Student: An aromatic ring stands out at this site: a phenylalanine on a strand, near two arginines. The target is 30S ribosomal protein S9, from Bacteria candidate phyla.

Target sequence: MSTVGKRKTAVARIRLFQKGKNKITVNEKDYKDYFQTEDMQGKVREPIDKMKITDKFDISILVKGGGLDAQAEATAHGIARALVKLDEEAYRKRLRKEELLTRDSRKKERKKPGLKRARKAPRWSKR

Starting binder sequence: SEEELRPYKAFLAELGRYIERYKEDLANGDYESEAEARYYRRVIKDVEREYREVQREIEEMERQQ

Predicted starting complex, target first:
């Protein structure tokens, strides 16, 4: 999953990989080595913590522009967008499965456009 | 500058390693369902596209040096 986060002039390119080991890399360094304060590290972790995700991801990040605080915020923004996009794709897959099940049962009664038995009573005669 | 290029080249190499890992998982059947396998195939294509994009960015940056 790939997204872009921005803050002021800082731009962060985010690539999220599923089935990881919770590795977060920023510009070839571990995110704690790049963003060295707890405040900046907390910003990077915040979207993951708020989404209450138990799956382990690997996240690779390229940042440029702005200062370190702006870069941490751009990173958090990009991570949040990646997590929303990932959740949206999982939800969309579930909906597609349901459509396939509906198609398999279409022979049963596909909301047939013709109820062959017209409403015989009201049409029958009264004017 | 070389300092600016280094993280881009490292990121490119990391994308390549993930592509190789996912392809290996598919070849070995290391997935839980056909839906998951189909997802991995889409992810590989997506990451290969990003690989090419980052490679072009590196080439552009090298021309500007």
């Amino acid at each position: 999953m790939s997204t872009v986060g921005k803050r002021k002039t800082a731009v962060a390119r985010i690539r999220l990989f599923q089935k990881g080991k919770n590795k977060i890399t920023v510009n070839e360094k571990d995110y704690k080595d790049y963003f060295q304060t707890e405040d900046m590290q907390g910003k990077v972790r915040e979207p993951i913590d708020k989404m209450k995700i138990t799956d382990k991801f690997d996240i690779s990040i390229l940042v440029k522009g702005g200062g370190l605080d702006a870069q941490a915020e751009a990173t958090a923004h990009g991570i949040a967008r990646a997590l929303v996009k990932l959740d949206e794709e999982a939800y969309r897959k579930r909906l597609r499965k349901e459509e396939l099940l509906t198609r398999d049962s279409r022979k049963k009664e596909r909301k047939k456009p013709g109820l062959k038995r017209a409403r015989k009573a009201p049409r029958w005669s009264k004017r | 500058s070389e300092e600016e290029l280094r993280p881009y080249k490292a990121f490119l190499a990391e994308l390549g390693r993930y592509i190789e890992r996912y392809k290996e998982d598919l070849a070995n059947g290391d997935y839980e369902s056909e839906a998951e396998a189909r997802y991995y195939r889409r992810v590989i294509k997506d990451v290969e596209r990003e690989y090419r994009e980052v490679q072009r960015e590196i080439e552009e940056m090298e021309r500007q040096q």

Tutor: That ring is the target's F17, and the arginines are its R13 and R15. The binder, a 65-residue minibinder, lays two helices against these strands and the nearby loops. Every structure and outcome here is computed, and no affinity is measured.

Student: Each round is compared with the best so far, the working design. What does D25M do in the binder's first helix?

Tutor: It is predicted to strengthen binding. The aspartate has no lasting contact, whereas methionine rests against the target's K19, plausibly along the lysine's hydrocarbon stem. Binder R21 also gains a hydrogen bond to that lysine's backbone, and binder Y39 bonds to target Q18 and E89. M25 joins the working design.

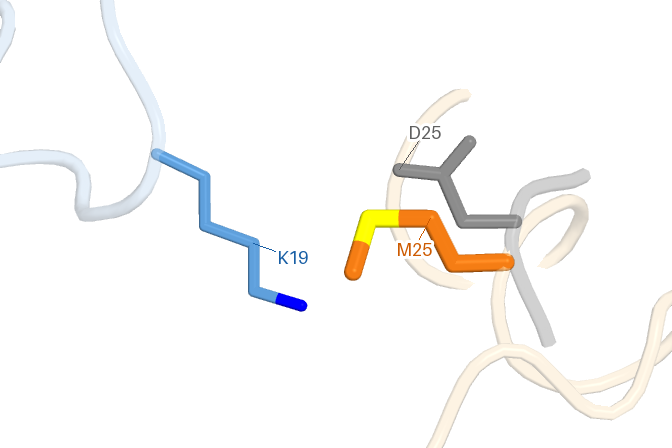
D25M beside target K19, with the old side chain gray, the new one orange and target residues blue. Only one of the repeated predictions is pictured each time, with dashes for its possible hydrogen bonds; the description keeps to bonds found in a majority of the models.

Student: And L15Q, in the same helix?

Tutor: The calculation strongly disfavors it. Leucine lies against target R15 and F17, and with glutamine no reliable pose emerges. A polar amide probably suits that ring and arginine stem poorly. Leucine stays.

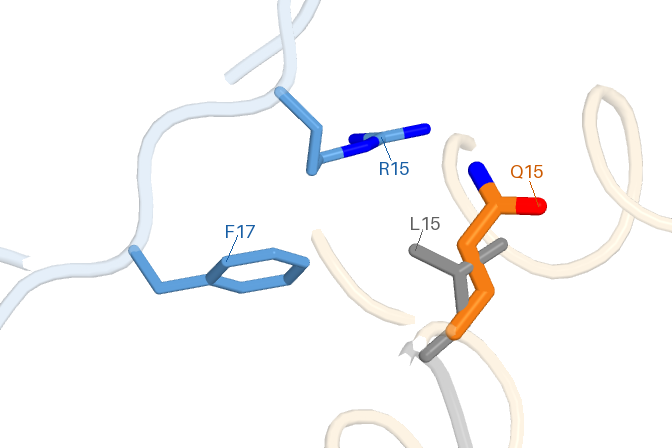
L15Q with target R15 and F17.

Student: What about Y40D, in the second helix?

Tutor: The modelled interaction gets weaker, so we keep tyrosine. Its ring leans on target K19, while aspartate makes no stable contact. An opposite charge apparently cannot make up for the lost reach and surface.

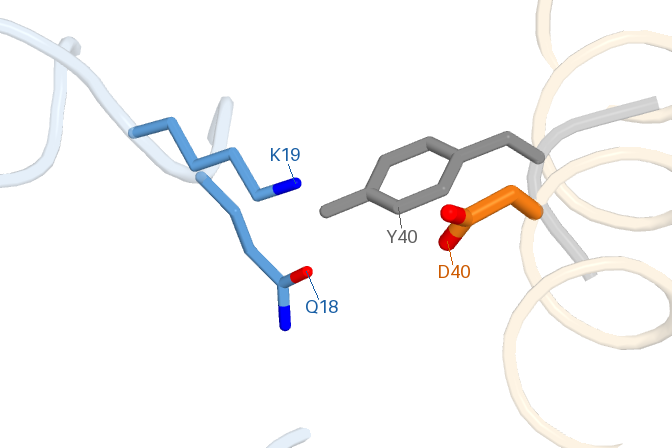
Y40D near target Q18 and K19.

Student: Next door, Y39V?

Tutor: That is computed to be very unfavorable. Tyrosine hydrogen-bonds to target Q18 and E89, which valine's side chain cannot do. This may explain why the variant has no dependable placement. Y39 remains.

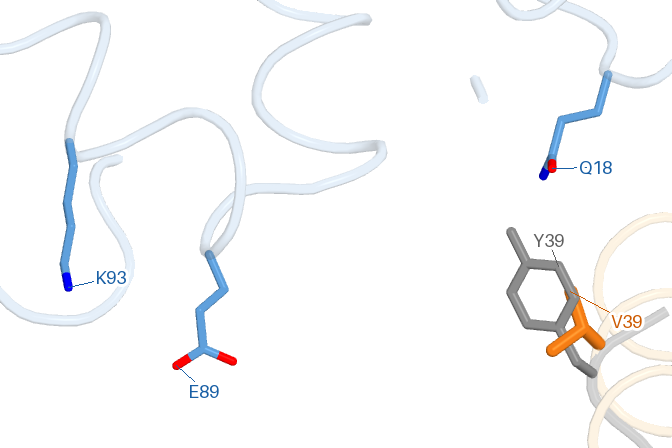
Y39V with target Q18, E89 and K93.

Student: How does R6H fare, early in the first helix?

Tutor: It is expected to hurt a great deal, and is dropped. Histidine touches target E28 as arginine does, and even adds a hydrogen bond, so the local contacts don't explain it. Changes elsewhere may matter: binder F11 loses target R15, and binder L15 loses target F17, though other contacts appear.

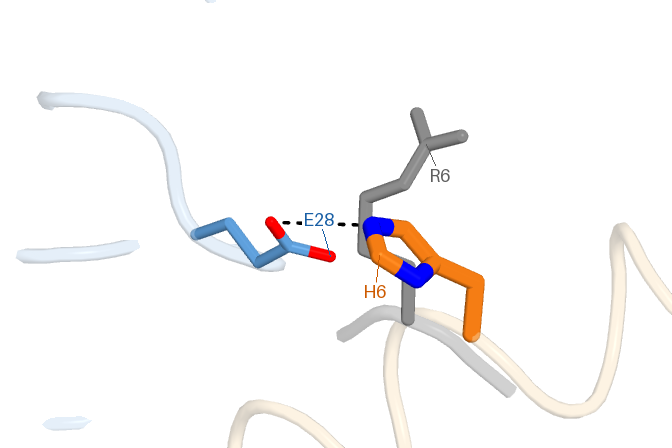
R6H beside target E28.

Student: Suppose F11V, R21Y and M25E come together.

Tutor: The trio is predicted to weaken binding sharply, with no trustworthy pose, and none is kept. Binder F11 had covered target R13, R15, S60, I61 and L62, while R21 and M25 held target K19. Valine offers much less surface than phenylalanine, but we cannot single out any one substitution.

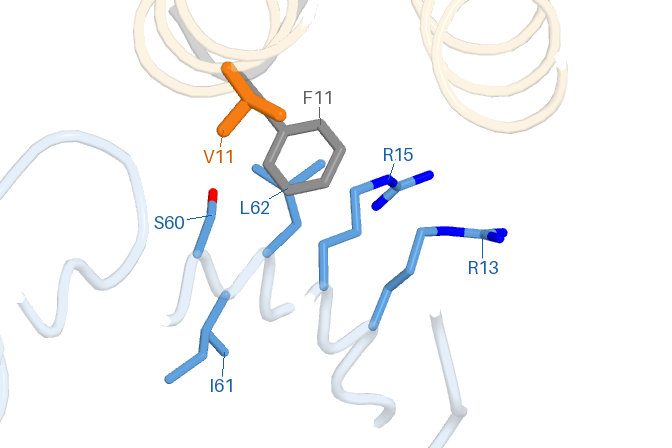
F11V with target R13, R15, S60, I61 and L62.

Student: Then F11Y alone?

Tutor: The calculation disfavors it. Tyrosine touches the same target residues, but binder L15 loses target F17, and binder Y39 loses its bond to target E89. Perhaps the added hydroxyl shifts a close fit. We stay with phenylalanine.

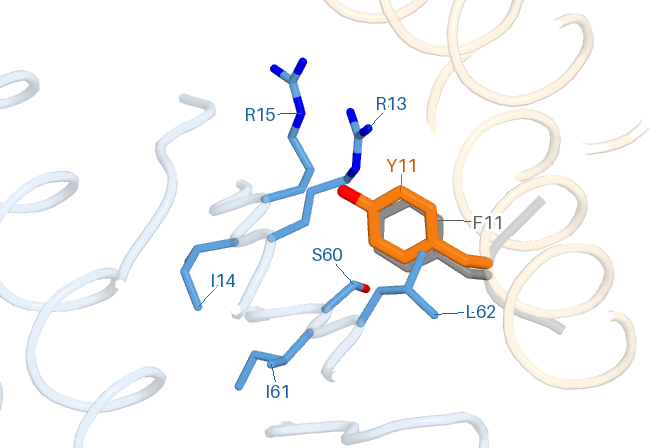
F11Y among target R13, I14, R15, S60, I61 and L62.

Student: What happens with Y22V, further along that helix?

Tutor: The modelled interaction gets stronger. Valine gives up tyrosine's hydrogen bond to the backbone of target Q18 and makes no regular contact itself. Binder Y18, however, leaves target D58 and takes over that backbone bond, so the gain may be indirect. V22 is carried forward.

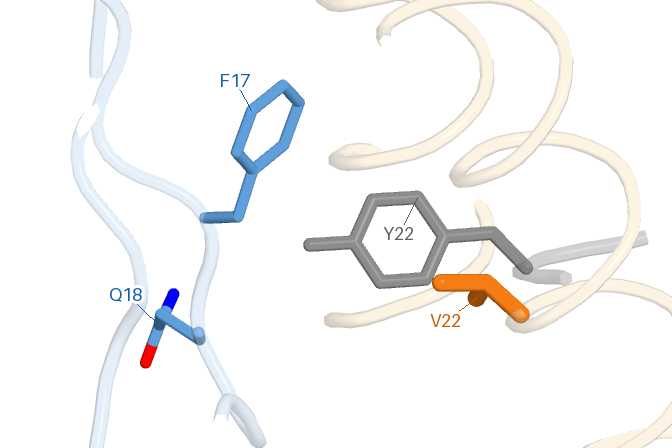
Y22V near target F17 and Q18.

Student: And Y18H on that background?

Tutor: It is computed to be highly unfavorable. Histidine keeps the contact with target F17 but loses target Q18, including the backbone bond, and binder R21 lets go of target K19. With valine at 22, the shorter ring seems to leave this loop poorly held. The working design is unchanged.

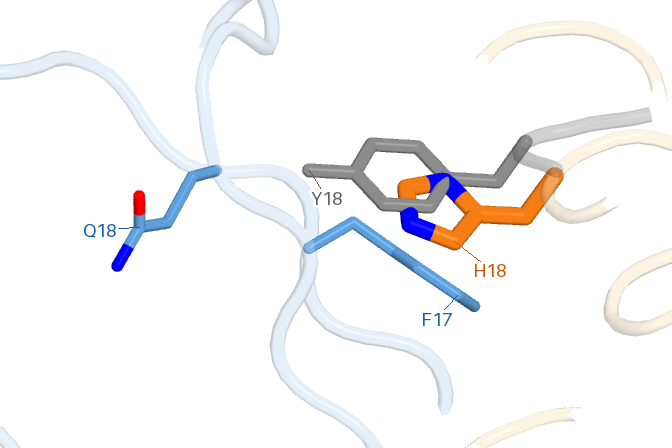
Y18H with target F17 and Q18.

Student: What if A10Y, Y18H and V22Y are combined?

Tutor: Together they are favored by the calculation, and all three enter the working design. Alanine only grazes target E28, whereas Y10 lies against both T25 and E28. Binder H18 meets target F17 and D58, and the restored Y22 bonds to the backbone of target Q18. That may be why histidine is tolerable now, though no substitution can take sole credit.

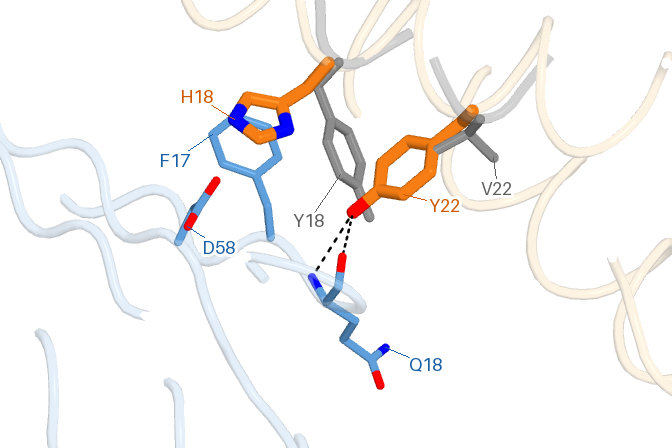
Y18H and V22Y with target F17, Q18 and D58.

Student: How about M25L?

Tutor: The prediction is for much weaker binding, so methionine stays. Leucine still touches target K19, but binder E36 loses its salt bridge to that lysine. Being hydrophobic seems insufficient here, and methionine's flexible, unbranched chain may accommodate the lysine better.

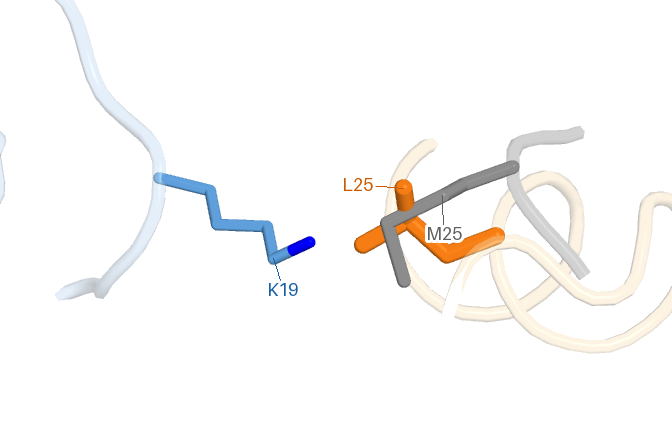
M25L beside target K19.

Student: Back at position 6, what does R6S do?

Tutor: The modelled interaction is essentially unchanged, and we retain arginine. Serine trades packing against target E28 for a hydrogen bond to it. A positive charge thus appears dispensable, although histidine, which also makes that bond, fares very differently.

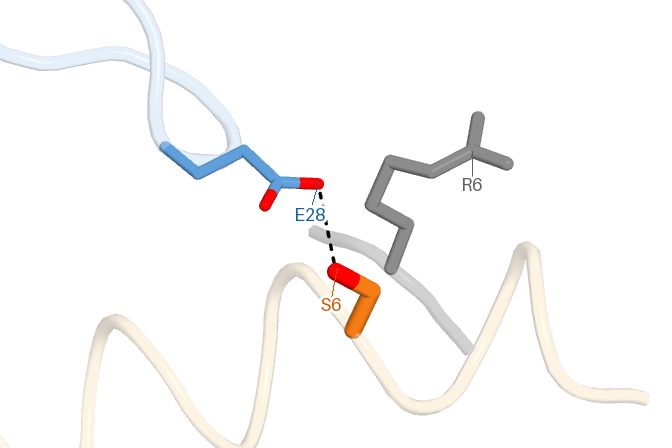
R6S beside target E28.

Student: Now R6P, L15E and E53R, across both helices?

Tutor: That set is expected to hurt badly and is discarded, with no credible pose to inspect. Proline could disturb the helix where R6 meets target E28. Glutamate puts charge where leucine meets target R15 and F17, and E53R turns a salt-bridge partner of target R13 into a like charge. Any of these could contribute.

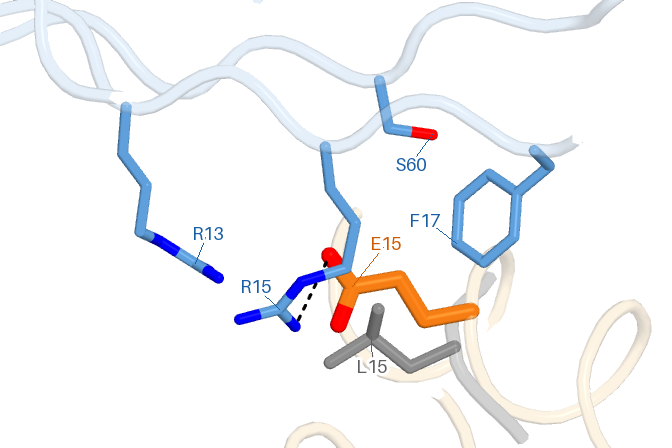
L15E with target R13, R15, F17 and S60.

Student: What of P7E, E14D and H18I?

Tutor: The calculation heavily disfavors them and finds no convincing placement, so they are left behind. Binder P7 had rested on target N27, E14 had paired with target K23, and H18 had touched target F17 and D58. Aspartate shortens the acid's reach and isoleucine removes a polar ring, but their effects are not separated.

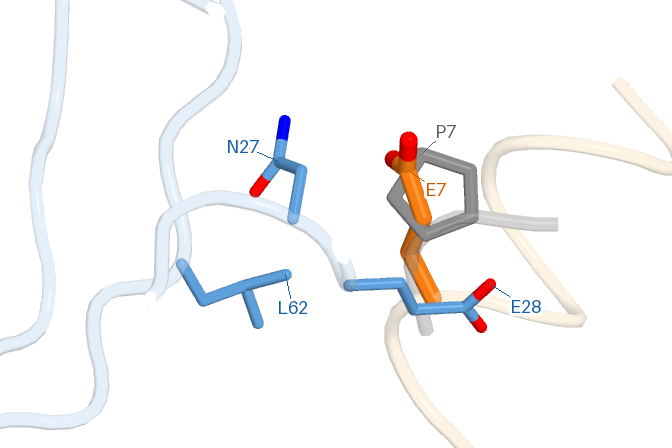
P7E near target N27, E28 and L62.

Student: And P7E and E14D with H18L?

Tutor: Again the modelled interaction gets far weaker, the pose is uncertain, and nothing is adopted. Leucine in place of isoleucine brings no rescue. The shared substitutions could be responsible, or both aliphatic side chains may sit poorly beside target D58.

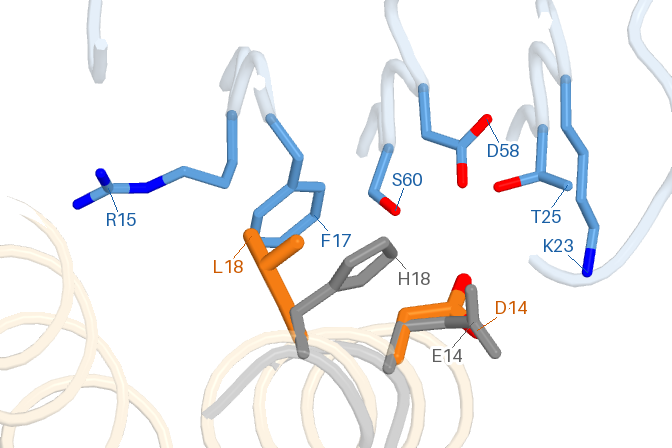
H18L and E14D, with the variant laid onto the earlier design's pose, near target R15, F17, K23, T25, D58 and S60.

Student: What does R21P do within the first helix?

Tutor: It is computed to be strongly unfavorable, so arginine stays. R21 bonds to the backbones of target Q18 and K19, while proline holds no contact. Binder Y22, M25 and E36 lose their hold on that loop too. Proline lacks a backbone NH and probably distorts the helix, spreading the damage.

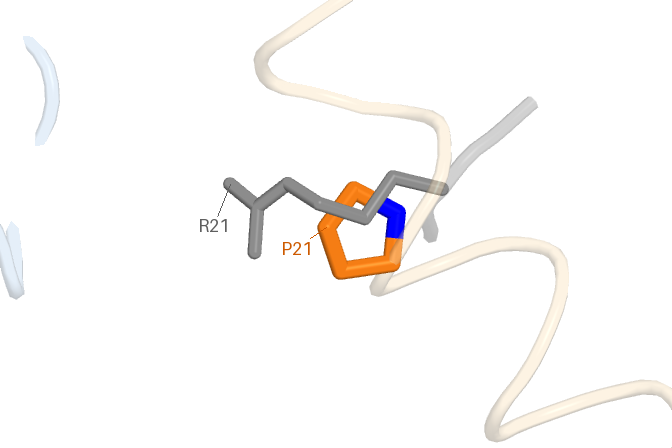
R21P, with the old binder laid onto the new pose and no target residue close enough to be drawn.

Student: And E57M, late in the second helix?

Tutor: It is expected neither to help nor to hurt, and glutamate is retained. The salt bridge to target R13 gives way to a glancing contact. Binder E50 and E53 also pair with that arginine, which may make E57 redundant.

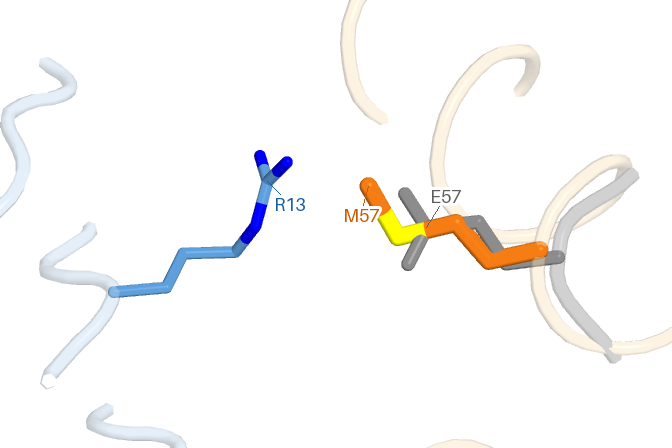
E57M beside target R13.

Student: Which design comes out best overall?

Tutor: The working design from round ten, which differs from the start by A10Y, Y18H and D25M. Its interface is confidently modelled, and it is predicted to bind far more strongly than the starting binder.

Final binder sequence: SEEELRPYKYFLAELGRHIERYKEMLANGDYESEAEARYYRRVIKDVEREYREVQREIEEMERQQ

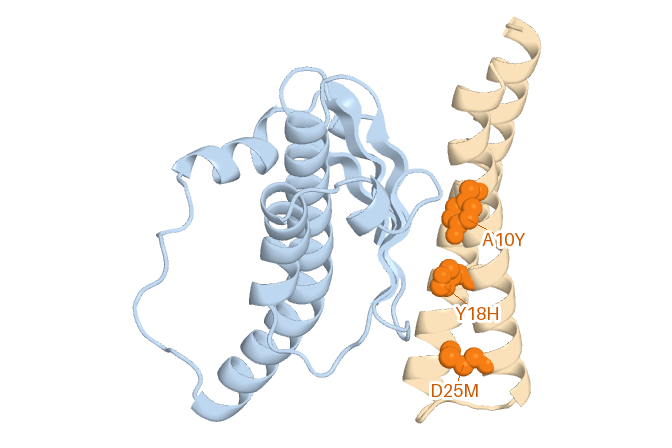
The whole final complex, with the target pale blue, the binder pale orange and side chains that differ from the start as orange spheres.

Student: So what does this target want from a binder?

Tutor: On the strands, the predictions favor nonpolar cover: phenylalanine at binder position 11, over target R13, R15 and S60 to L62, and leucine at 15, against target R15 and F17. Binder acids at 46, 50 and 53 complement those arginines, while the one at 57 appears optional.

Around target Q18 and K19, they favor arginine at binder position 21, methionine at 25, and tyrosines at 39 and 40. Positions 18 and 22 are best considered together, since each favored pairing has a tyrosine at one of them bonding to the backbone of target Q18. Tyrosine at 10 adds contact, but is supported only in combination.

The calculations argue against polar replacements at 11 or 15, valine at 39, aspartate at 40, leucine at 25, histidine at 6, proline at 21, and histidine at 18 paired with valine at 22.